Antibody Fv variants against a Xanthomonadaceae integron gene cassette protein

Target, the integron gene cassette protein (possibly one domain of it): MAMEKLSAYEQRAIEAIAASDPQRDVILAQLATGKCASRDYTGVGLYTNLAVDPSAALLDEARWKIEDMPKGHAEHPELPDGAGLILWVKDGYISCLESYTYEGSWPQDESLFRLAT

Starting Fv: VH: EVQLVESGGGLVQPGGSLKLSCAASGFDFSIYSINWVRQAPGKGLEWVARIESKAYDYDTYYADSVKDRFTISRDDSKNTAYLQMNNLKTEDTAVYYCARQPDFTGSGLDYWGQGTLVTVSS VL: QTVVTQEPSLTVSPGGTVTLTCGSSTGAVGLKYPPNWVQQKPGQAPRGLIGSTDYRLSGTPARFSGSLLGGKAALTLSGVQPEDEAEYYCLLDNETYVVFGGGTKLTVL

Folding the sequences together gives this model.
Amino acid sequence: MAMEKLSAYEQRAIEAIAASDPQRDVILAQLATGKCASRDYTGVGLYTNLAVDPSAALLDEARWKIEDMPKGHAEHPELPDGAGLILWVKDGYISCLESYTYEGSWPQDESLFRLAT
Amino acid sequence: EVQLVESGGGLVQPGGSLKLSCAASGFDFSIYSINWVRQAPGKGLEWVARIESKAYDYDTYYADSVKDRFTISRDDSKNTAYLQMNNLKTEDTAVYYCARQPDFTGSGLDYWGQGTLVTVSS
Amino acid sequence: QTVVTQEPSLTVSPGGTVTLTCGSSTGAVGLKYPPNWVQQKPGQAPRGLIGSTDYRLSGTPARFSGSLLGGKAALTLSGVQPEDEAEYYCLLDNETYVVFGGGTKLTVL
Repeated sequence: MAMEKLSAYEQRAIEAIAASDPQRDVILAQLATGKCASRDYTGVGLYTNLAVDPSAALLDEARWKIEDMPKGHAEHPELPDGAGLILWVKDGYISCLESYTYEGSWPQDESLFRLAT
Repeated sequence: EVQLVESGGGLVQPGGSLKLSCAASGFDFSIYSINWVRQAPGKGLEWVARIESKAYDYDTYYADSVKDRFTISRDDSKNTAYLQMNNLKTEDTAVYYCARQPDFTGSGLDYWGQGTLVTVSS
Repeated sequence: QTVVTQEPSLTVSPGGTVTLTCGSSTGAVGLKYPPNWVQQKPGQAPRGLIGSTDYRLSGTPARFSGSLLGGKAALTLSGVQPEDEAEYYCLLDNETYVVFGGGTKLTVL
């Protein structure tokens, strides 16, 4: 099954999340090997399922409490309140970028997202 | 500092062959795509070929004008990409640049070398 | 066969504002495959300027901004400086093929 490249939006979203996280260097190292395994569009969001090189350094999940999970925010001209971003981790690897609108439908043109840093 | 240095250009007769090298330093070569782009004297930029990173199985792509004559390759252990050019034609005369590209959709060609001149002339 | 079209030349005064455009023969720019911009000053190698529609690549001054406008890519220079005199290439990359525009020669007078 062929894996796809991350989109510019997905790449920049994970970079923005990493920039404010204490484990940023590990997230970025995993992202550098990252591929898109699948995308699930929900109408109000997008789940990007990720695969990374299993030889990459592991994230320490115990260092995050629920309120400290790796997350971010994106702006889009069609979204008055923007979009929320969550980077899910499983078994020490980044596993899914969850993107969701606070109001409105998921935009068709993802190239217009702007990431807060 | 990120650097790309092309070499191997020169004067060759039509029908001849050359192999260009692109030596990279200052970054993790293995996670980037590498592109060759050429510029004929006084003309604009023309994309020639791309080789993707290890994560994408080193897949290769070529412009129609060079398909079946040129072969792009890379050796990550040497931080070097190559362009084997066979059956050269006068219209292949150009400065050849290598440029790196982050391996995601819509990424740009962020760093370029200074180029190497290939002249195909009788 | 995709053709990428740019203005052949534009002129702007120092301190002025100019917008360069980039259109595709196959339809609107920027949906799945965002455009990129490259700058080439006279006698120099090209350098990456803008990636992914609006992302300033390393060393790109803040006076350069990328956007999408009316189905085309747009590069806007605000507060133009004499050193911005260069040729600007748009490129579109659909992951299997890359097409450069013909380039816009920007003259700063």

The site comprised the target's N-terminal loop and adjoining helix (K5 to R12), a patch around strand residue K35, and a stretch around S111. In the starting model, heavy E52 and D103 formed salt bridges with target K5, heavy Y56 lay against target K5 and K35, and heavy F104 rested on target A8 and Q11. The light chain reached target R12, S111 and L112.

All structures and binding effects here were computed, not measured. Residues are numbered sequentially along each chain, and each variant was compared with its parent sequence, the best design at that point.

1. From what the model said, heavy T105→D + light G30→N likely diminished binding. Both original residues had used their backbones for hydrogen bonds, heavy T105 with the backbone of target L6 and A8, and light G30 with target S111. Such close approaches may leave little room for different side chains, but the variant could not be placed reliably and neither mutation could be singled out. Both were dropped.

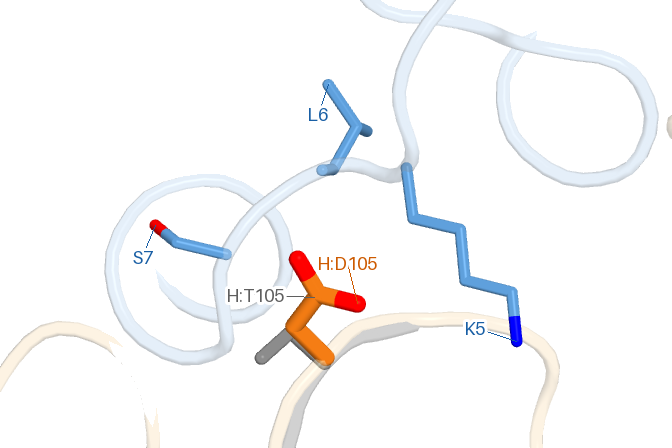
Heavy T105→D, with the old side chain in gray, the new one in orange, and target K5, L6 and S7 in blue. Dashes in these pictures mark polar contacts in a single prediction; a bond that most other predictions lack is treated as absent in the text.

2. With light G30→A + light D54→E, the predicted verdict was little change in binding. Light A30 gave up the hydrogen bond to target S111 and only brushed target D109, while the longer light E54 turned a marginal contact with target R114 into a salt bridge. The loss and gain may have cancelled, or both may have mattered little. The parent sequence was kept.

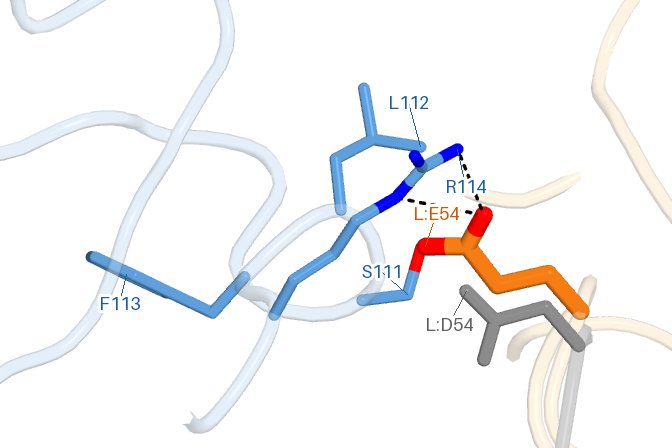
Light D54→E beside target S111, L112, F113 and R114.

3. By the model's reckoning, the heavy F104→V variant was a far weaker binder than the parent sequence. The phenylalanine in CDR-H3 had rested against A8 and Q11 on the target helix, and with valine no dependable binding arrangement emerged. A short, branched side chain probably could not cover the same surface, and phenylalanine stayed.

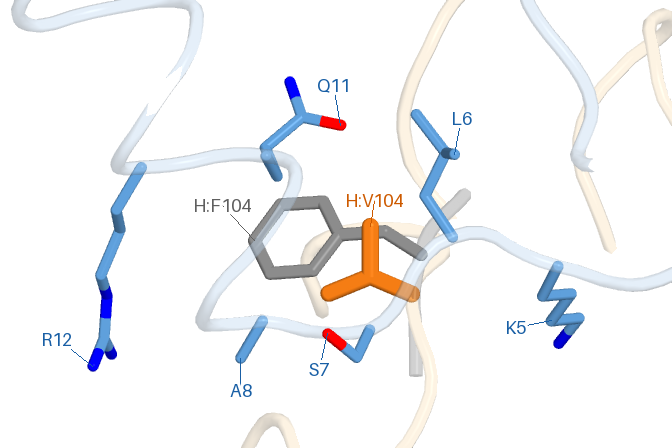
Heavy F104→V with target K5 to A8, Q11 and R12.

4. The model suggested that heavy E52→D did not appreciably affect recognition of the target. Both acids formed a salt bridge from CDR-H2 to target K5, whose flexible side chain presumably accommodated the shorter aspartate. The mutation was not carried forward.

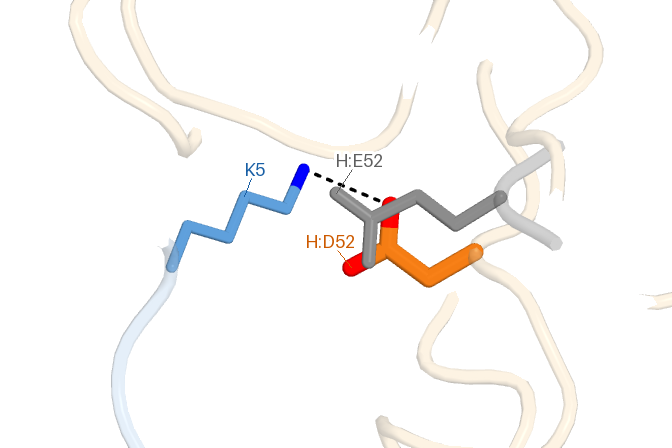
Heavy E52→D beside target K5.

5. For heavy Y56→F, the computed binding verdict was favorable. Without its hydroxyl, the CDR-H2 ring still lay against target K5 and K35 and now also met target E4. These charged residues have hydrocarbon stems, which may suit a fully nonpolar ring better. This variant became the parent sequence.

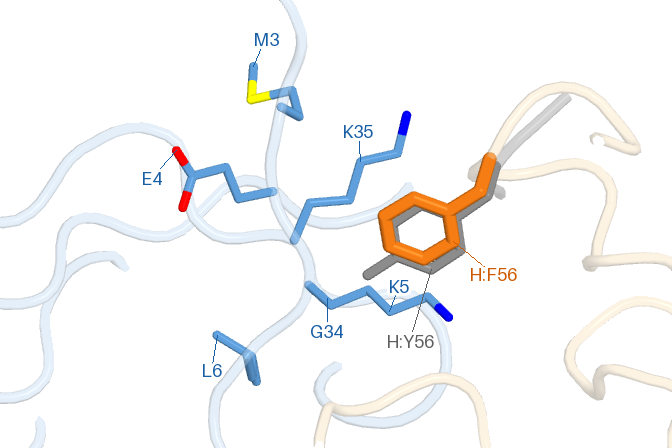
Heavy Y56→F among target M3 to L6, G34 and K35.

6. Heavy I31→D came out as a predicted winner for binding the target. The CDR-H1 isoleucine had packed against target A32, whereas aspartate only grazed target A32 and T33, and the salt bridge from heavy D103 to target K5 disappeared. These contacts did not explain the gain. The mutation was carried forward.

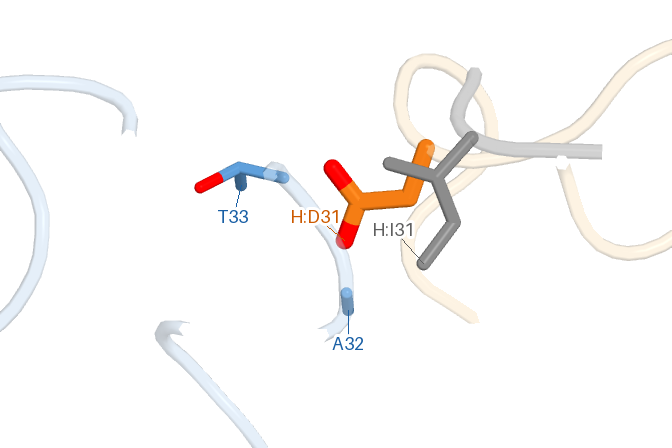
Heavy I31→D beside target A32 and T33.

7. According to the model, light P34→F likely diminished binding greatly. Although this CDR-L1 proline had touched target S111 in the starting design, it had no consistent target contact in the parent sequence, nor did its replacement. Elsewhere, light Y55 gained a hydrogen bond to target E15, and heavy R50 no longer sat near the like-charged target K5. Neither change explained the loss, so proline may have been supporting the loop's shape. It was retained.

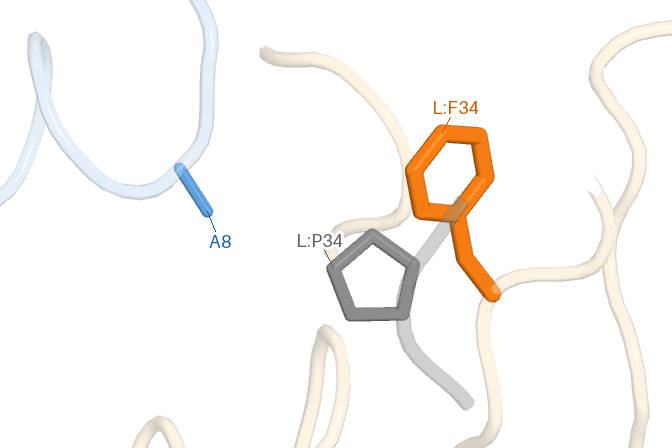
Light P34→F shown with target A8.

8. When light L31→G + light E95→N was introduced, the prediction was improved binding. In CDR-L1, leucine's packing against target D109 gave way to faint contacts with target D109 and S111. In CDR-L3, asparagine only skimmed target K5, as glutamate had. Removing a hydrophobic group from beside an acid may have helped, but neither mutation was tested alone. Both entered the parent sequence.

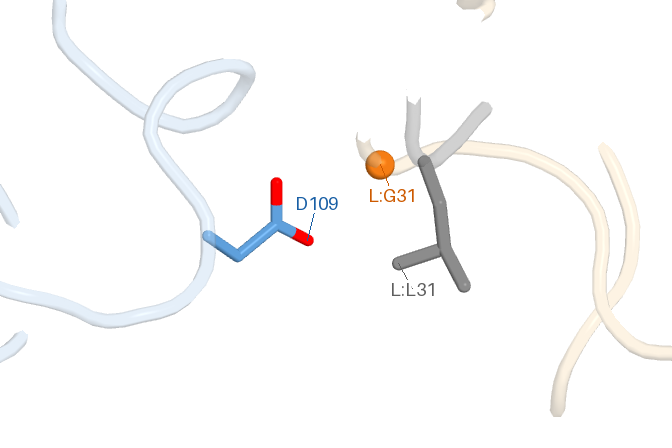
Light L31→G beside target D109.

9. The heavy F104→D + light Y55→W variant was reckoned by the model to be a much weaker binder. Heavy F104 had by now covered target L6, A8, Q11 and R12, of which aspartate kept only A8. Tryptophan in light CDR-L2 lay against target R12 as tyrosine had, and new contacts elsewhere with target K5 and D109 did not compensate. Variant 3 made the missing phenylalanine the likelier cause, though this pair could not establish it. Neither mutation was kept.

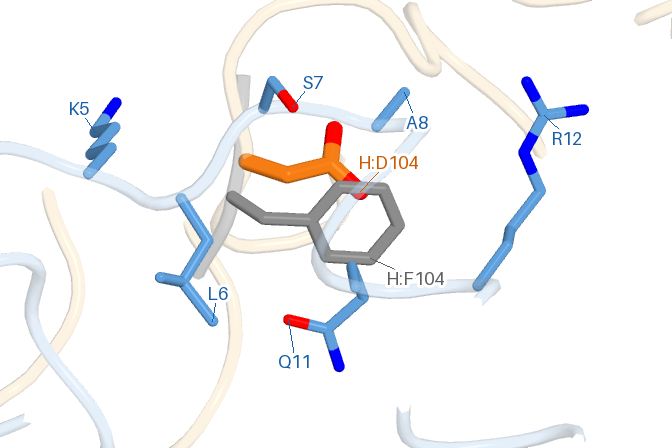
Heavy F104→D with target K5 to A8, Q11 and R12.

10. The model suggested that light P34→L severely hindered recognition of the target. Proline had only grazed target A8, and leucine did the same with target A8 and S111. However, target R12 formed a salt bridge with light D54 and lost its packing with heavy F104. As in variant 7, the harm seemed indirect, perhaps arising from rearranged loops. Proline again stayed.

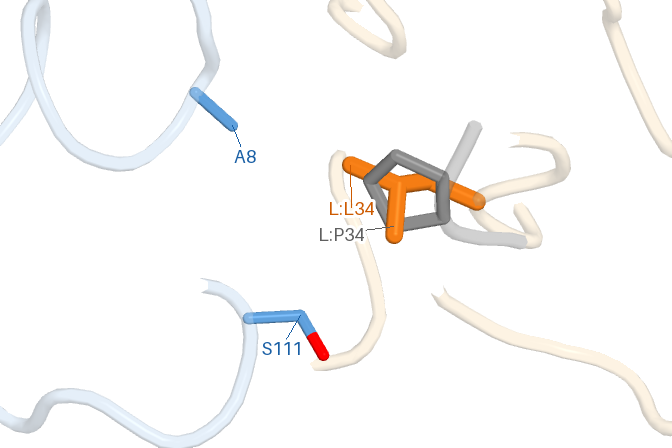
Light P34→L with target A8 and S111.

11. The modelled binding verdict on heavy A55→D was unfavorable. This CDR-H2 position kept its backbone hydrogen bond to target K35 and added packing against target T33 and K35, while light G31 gained a backbone hydrogen bond to target D109. No salt bridge to the lysine appeared, so the cost of partly burying an unpaired carboxylate may have outweighed the extra contact. Alanine was retained.

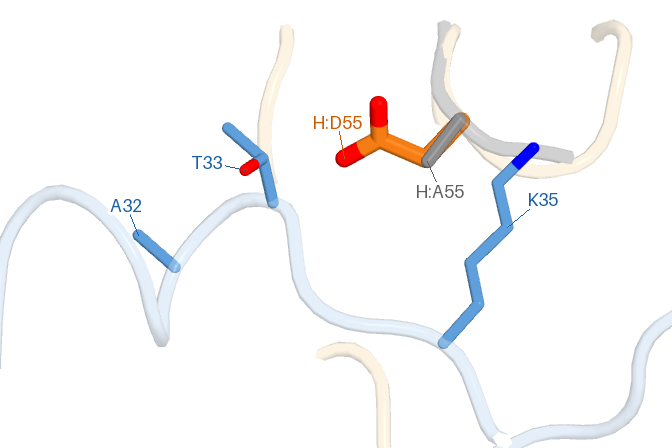
Heavy A55→D beside target A32, T33 and K35.

12. Light N95→W was a predicted loser for binding, by a wide margin. Tryptophan pressed against target K5, which asparagine had scarcely reached, and heavy R50 was no longer close to that lysine. Both changes looked helpful and left the result unexplained, although the bulky ring may have crowded the lysine's surroundings. The mutation was discarded.

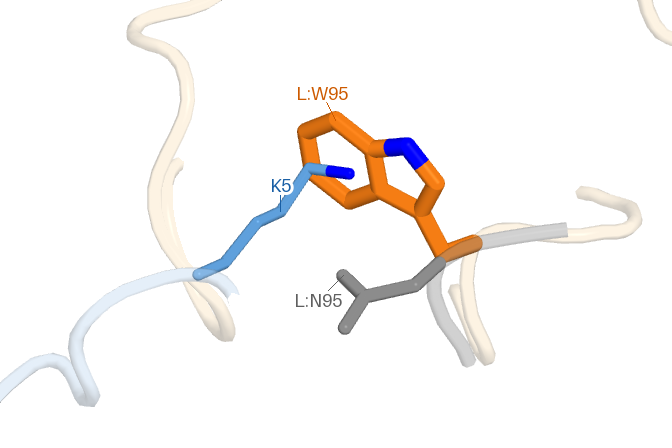
Light N95→W beside target K5.

13. From what the model said, light Y55→K likely weakened binding. Tyrosine's packing against target R12 was exchanged for a salt bridge to target E15. Target R12 also paired with light D54 and lost contact with heavy F104. Aromatic packing around this arginine was apparently worth more than the new charge pairs, and tyrosine stayed.

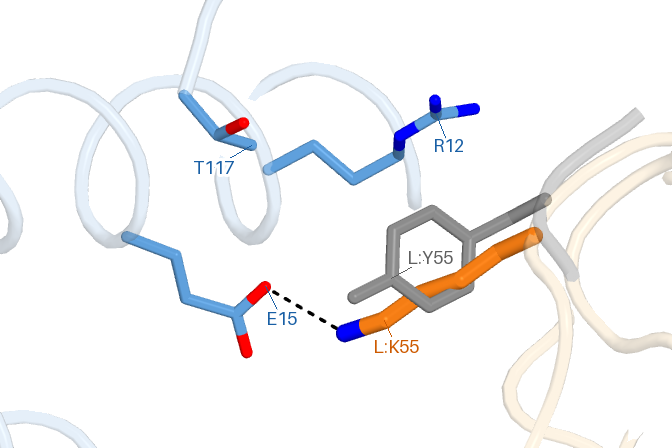
Light Y55→K with target R12, E15 and T117.

14. With light S52→F + light Y55→F, the computed verdict was impaired binding. In CDR-L2, serine had just reached target A8, whereas light F52 lay against target A8 and R12. Light F55 had no lasting target contact, and heavy F104 lost target R12. The ring at light 52 may have displaced its aromatic neighbors, though the two mutations were not separated. Added hydrogen bonds to target L6 and D109 did not rescue the variant, which was dropped.

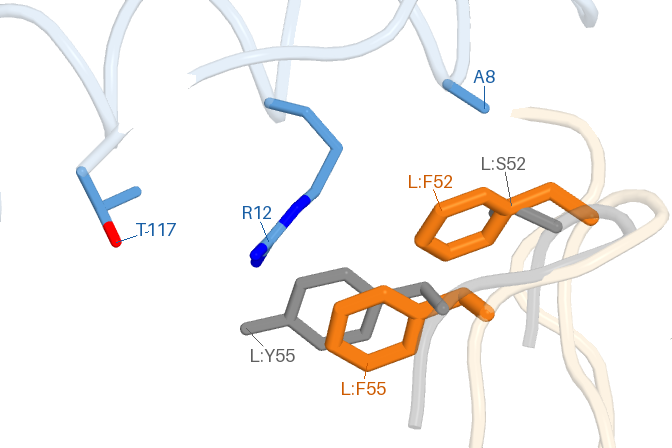
Light S52→F + light Y55→F with target A8, R12 and T117.

15. By the model's reckoning, heavy F56→L gave a far weaker binder than the parent sequence. Phenylalanine had spanned target E4, K5 and K35, but leucine held only K5. New packing by heavy A55 on target T33 and light N95 on target K5 did not make up the difference. Since tyrosine had also reached both lysines, the position seemed to need a ring's breadth as well as hydrophobicity. Phenylalanine was kept.

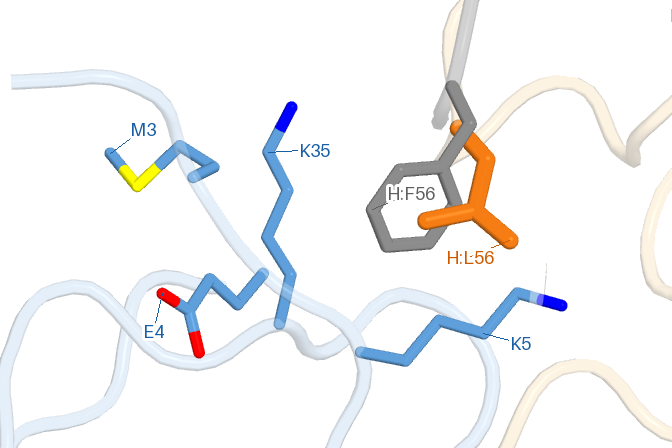
Heavy F56→L among target M3, E4, K5 and K35.

16. The model suggested that heavy F104→R + light S52→R greatly hindered recognition of the target. Heavy F104 had covered target L6, A8, Q11 and R12, with light S52 at the edge of target A8. The variant had no trustworthy placement, so its contacts were unknown. Loss of the ring and repulsion from target R12 were both plausible causes. The parent sequence stood.

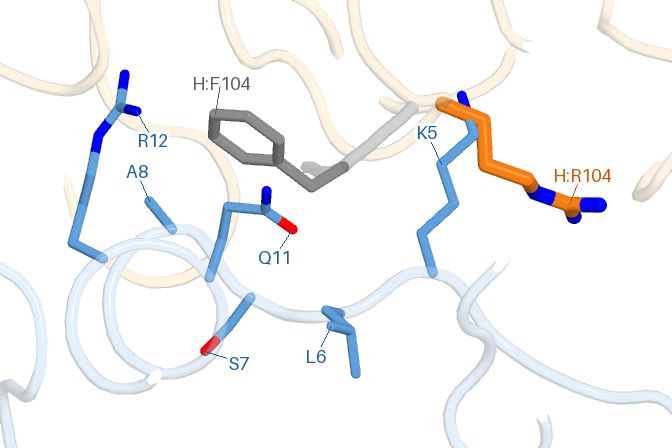
Heavy F104→R, laid onto the earlier design's pose, with target K5 to A8, Q11 and R12.

The best design overall was variant 8, carrying heavy I31→D + heavy Y56→F + light L31→G + light E95→N. It was predicted to bind far better than the starting Fv, and its interface was modelled with confidence.

Final Fv: VH: EVQLVESGGGLVQPGGSLKLSCAASGFDFSDYSINWVRQAPGKGLEWVARIESKAFDYDTYYADSVKDRFTISRDDSKNTAYLQMNNLKTEDTAVYYCARQPDFTGSGLDYWGQGTLVTVSS VL: QTVVTQEPSLTVSPGGTVTLTCGSSTGAVGGKYPPNWVQQKPGQAPRGLIGSTDYRLSGTPARFSGSLLGGKAALTLSGVQPEDEAEYYCLLDNNTYVVFGGGTKLTVL

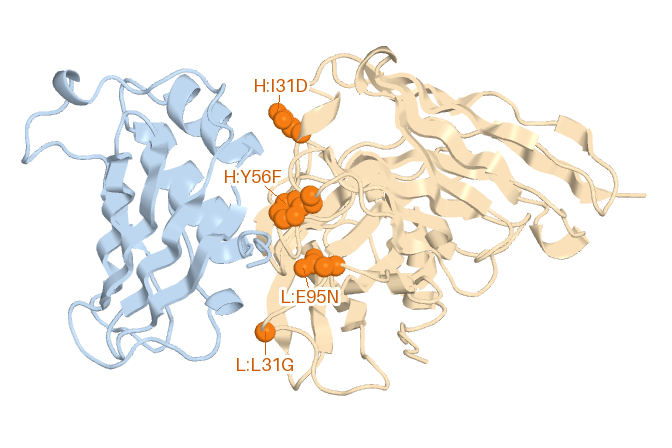
The whole final complex, with the target in pale blue, the Fv in pale orange, and side chains that differ from the start as orange spheres.

Against this target, the predictions favored aromatic rings laid across the N-terminal loop and helix: heavy F56 on target E4, K5 and K35, heavy F104 on target L6, A8, Q11 and R12, and light Y55 on target R12. Around them, an acid of either length at heavy 52 paired with target K5, and backbone hydrogen bonds joined heavy A55 to target K35 and heavy T105 to target L6 and A8. At the margins, the predictions preferred aspartate at heavy 31, proline at light 34, and light G31 together with light N95.

They disfavored aliphatic replacements for the heavy-chain phenylalanines, bulky residues at light 34 or 95, aspartate at heavy 55 and lysine at light 55. Large residues at light 52 also fared poorly, though they were tried only in pairs. Added salt bridges or packing did not improve predicted binding in any variant where heavy F104 lost its contact with target R12.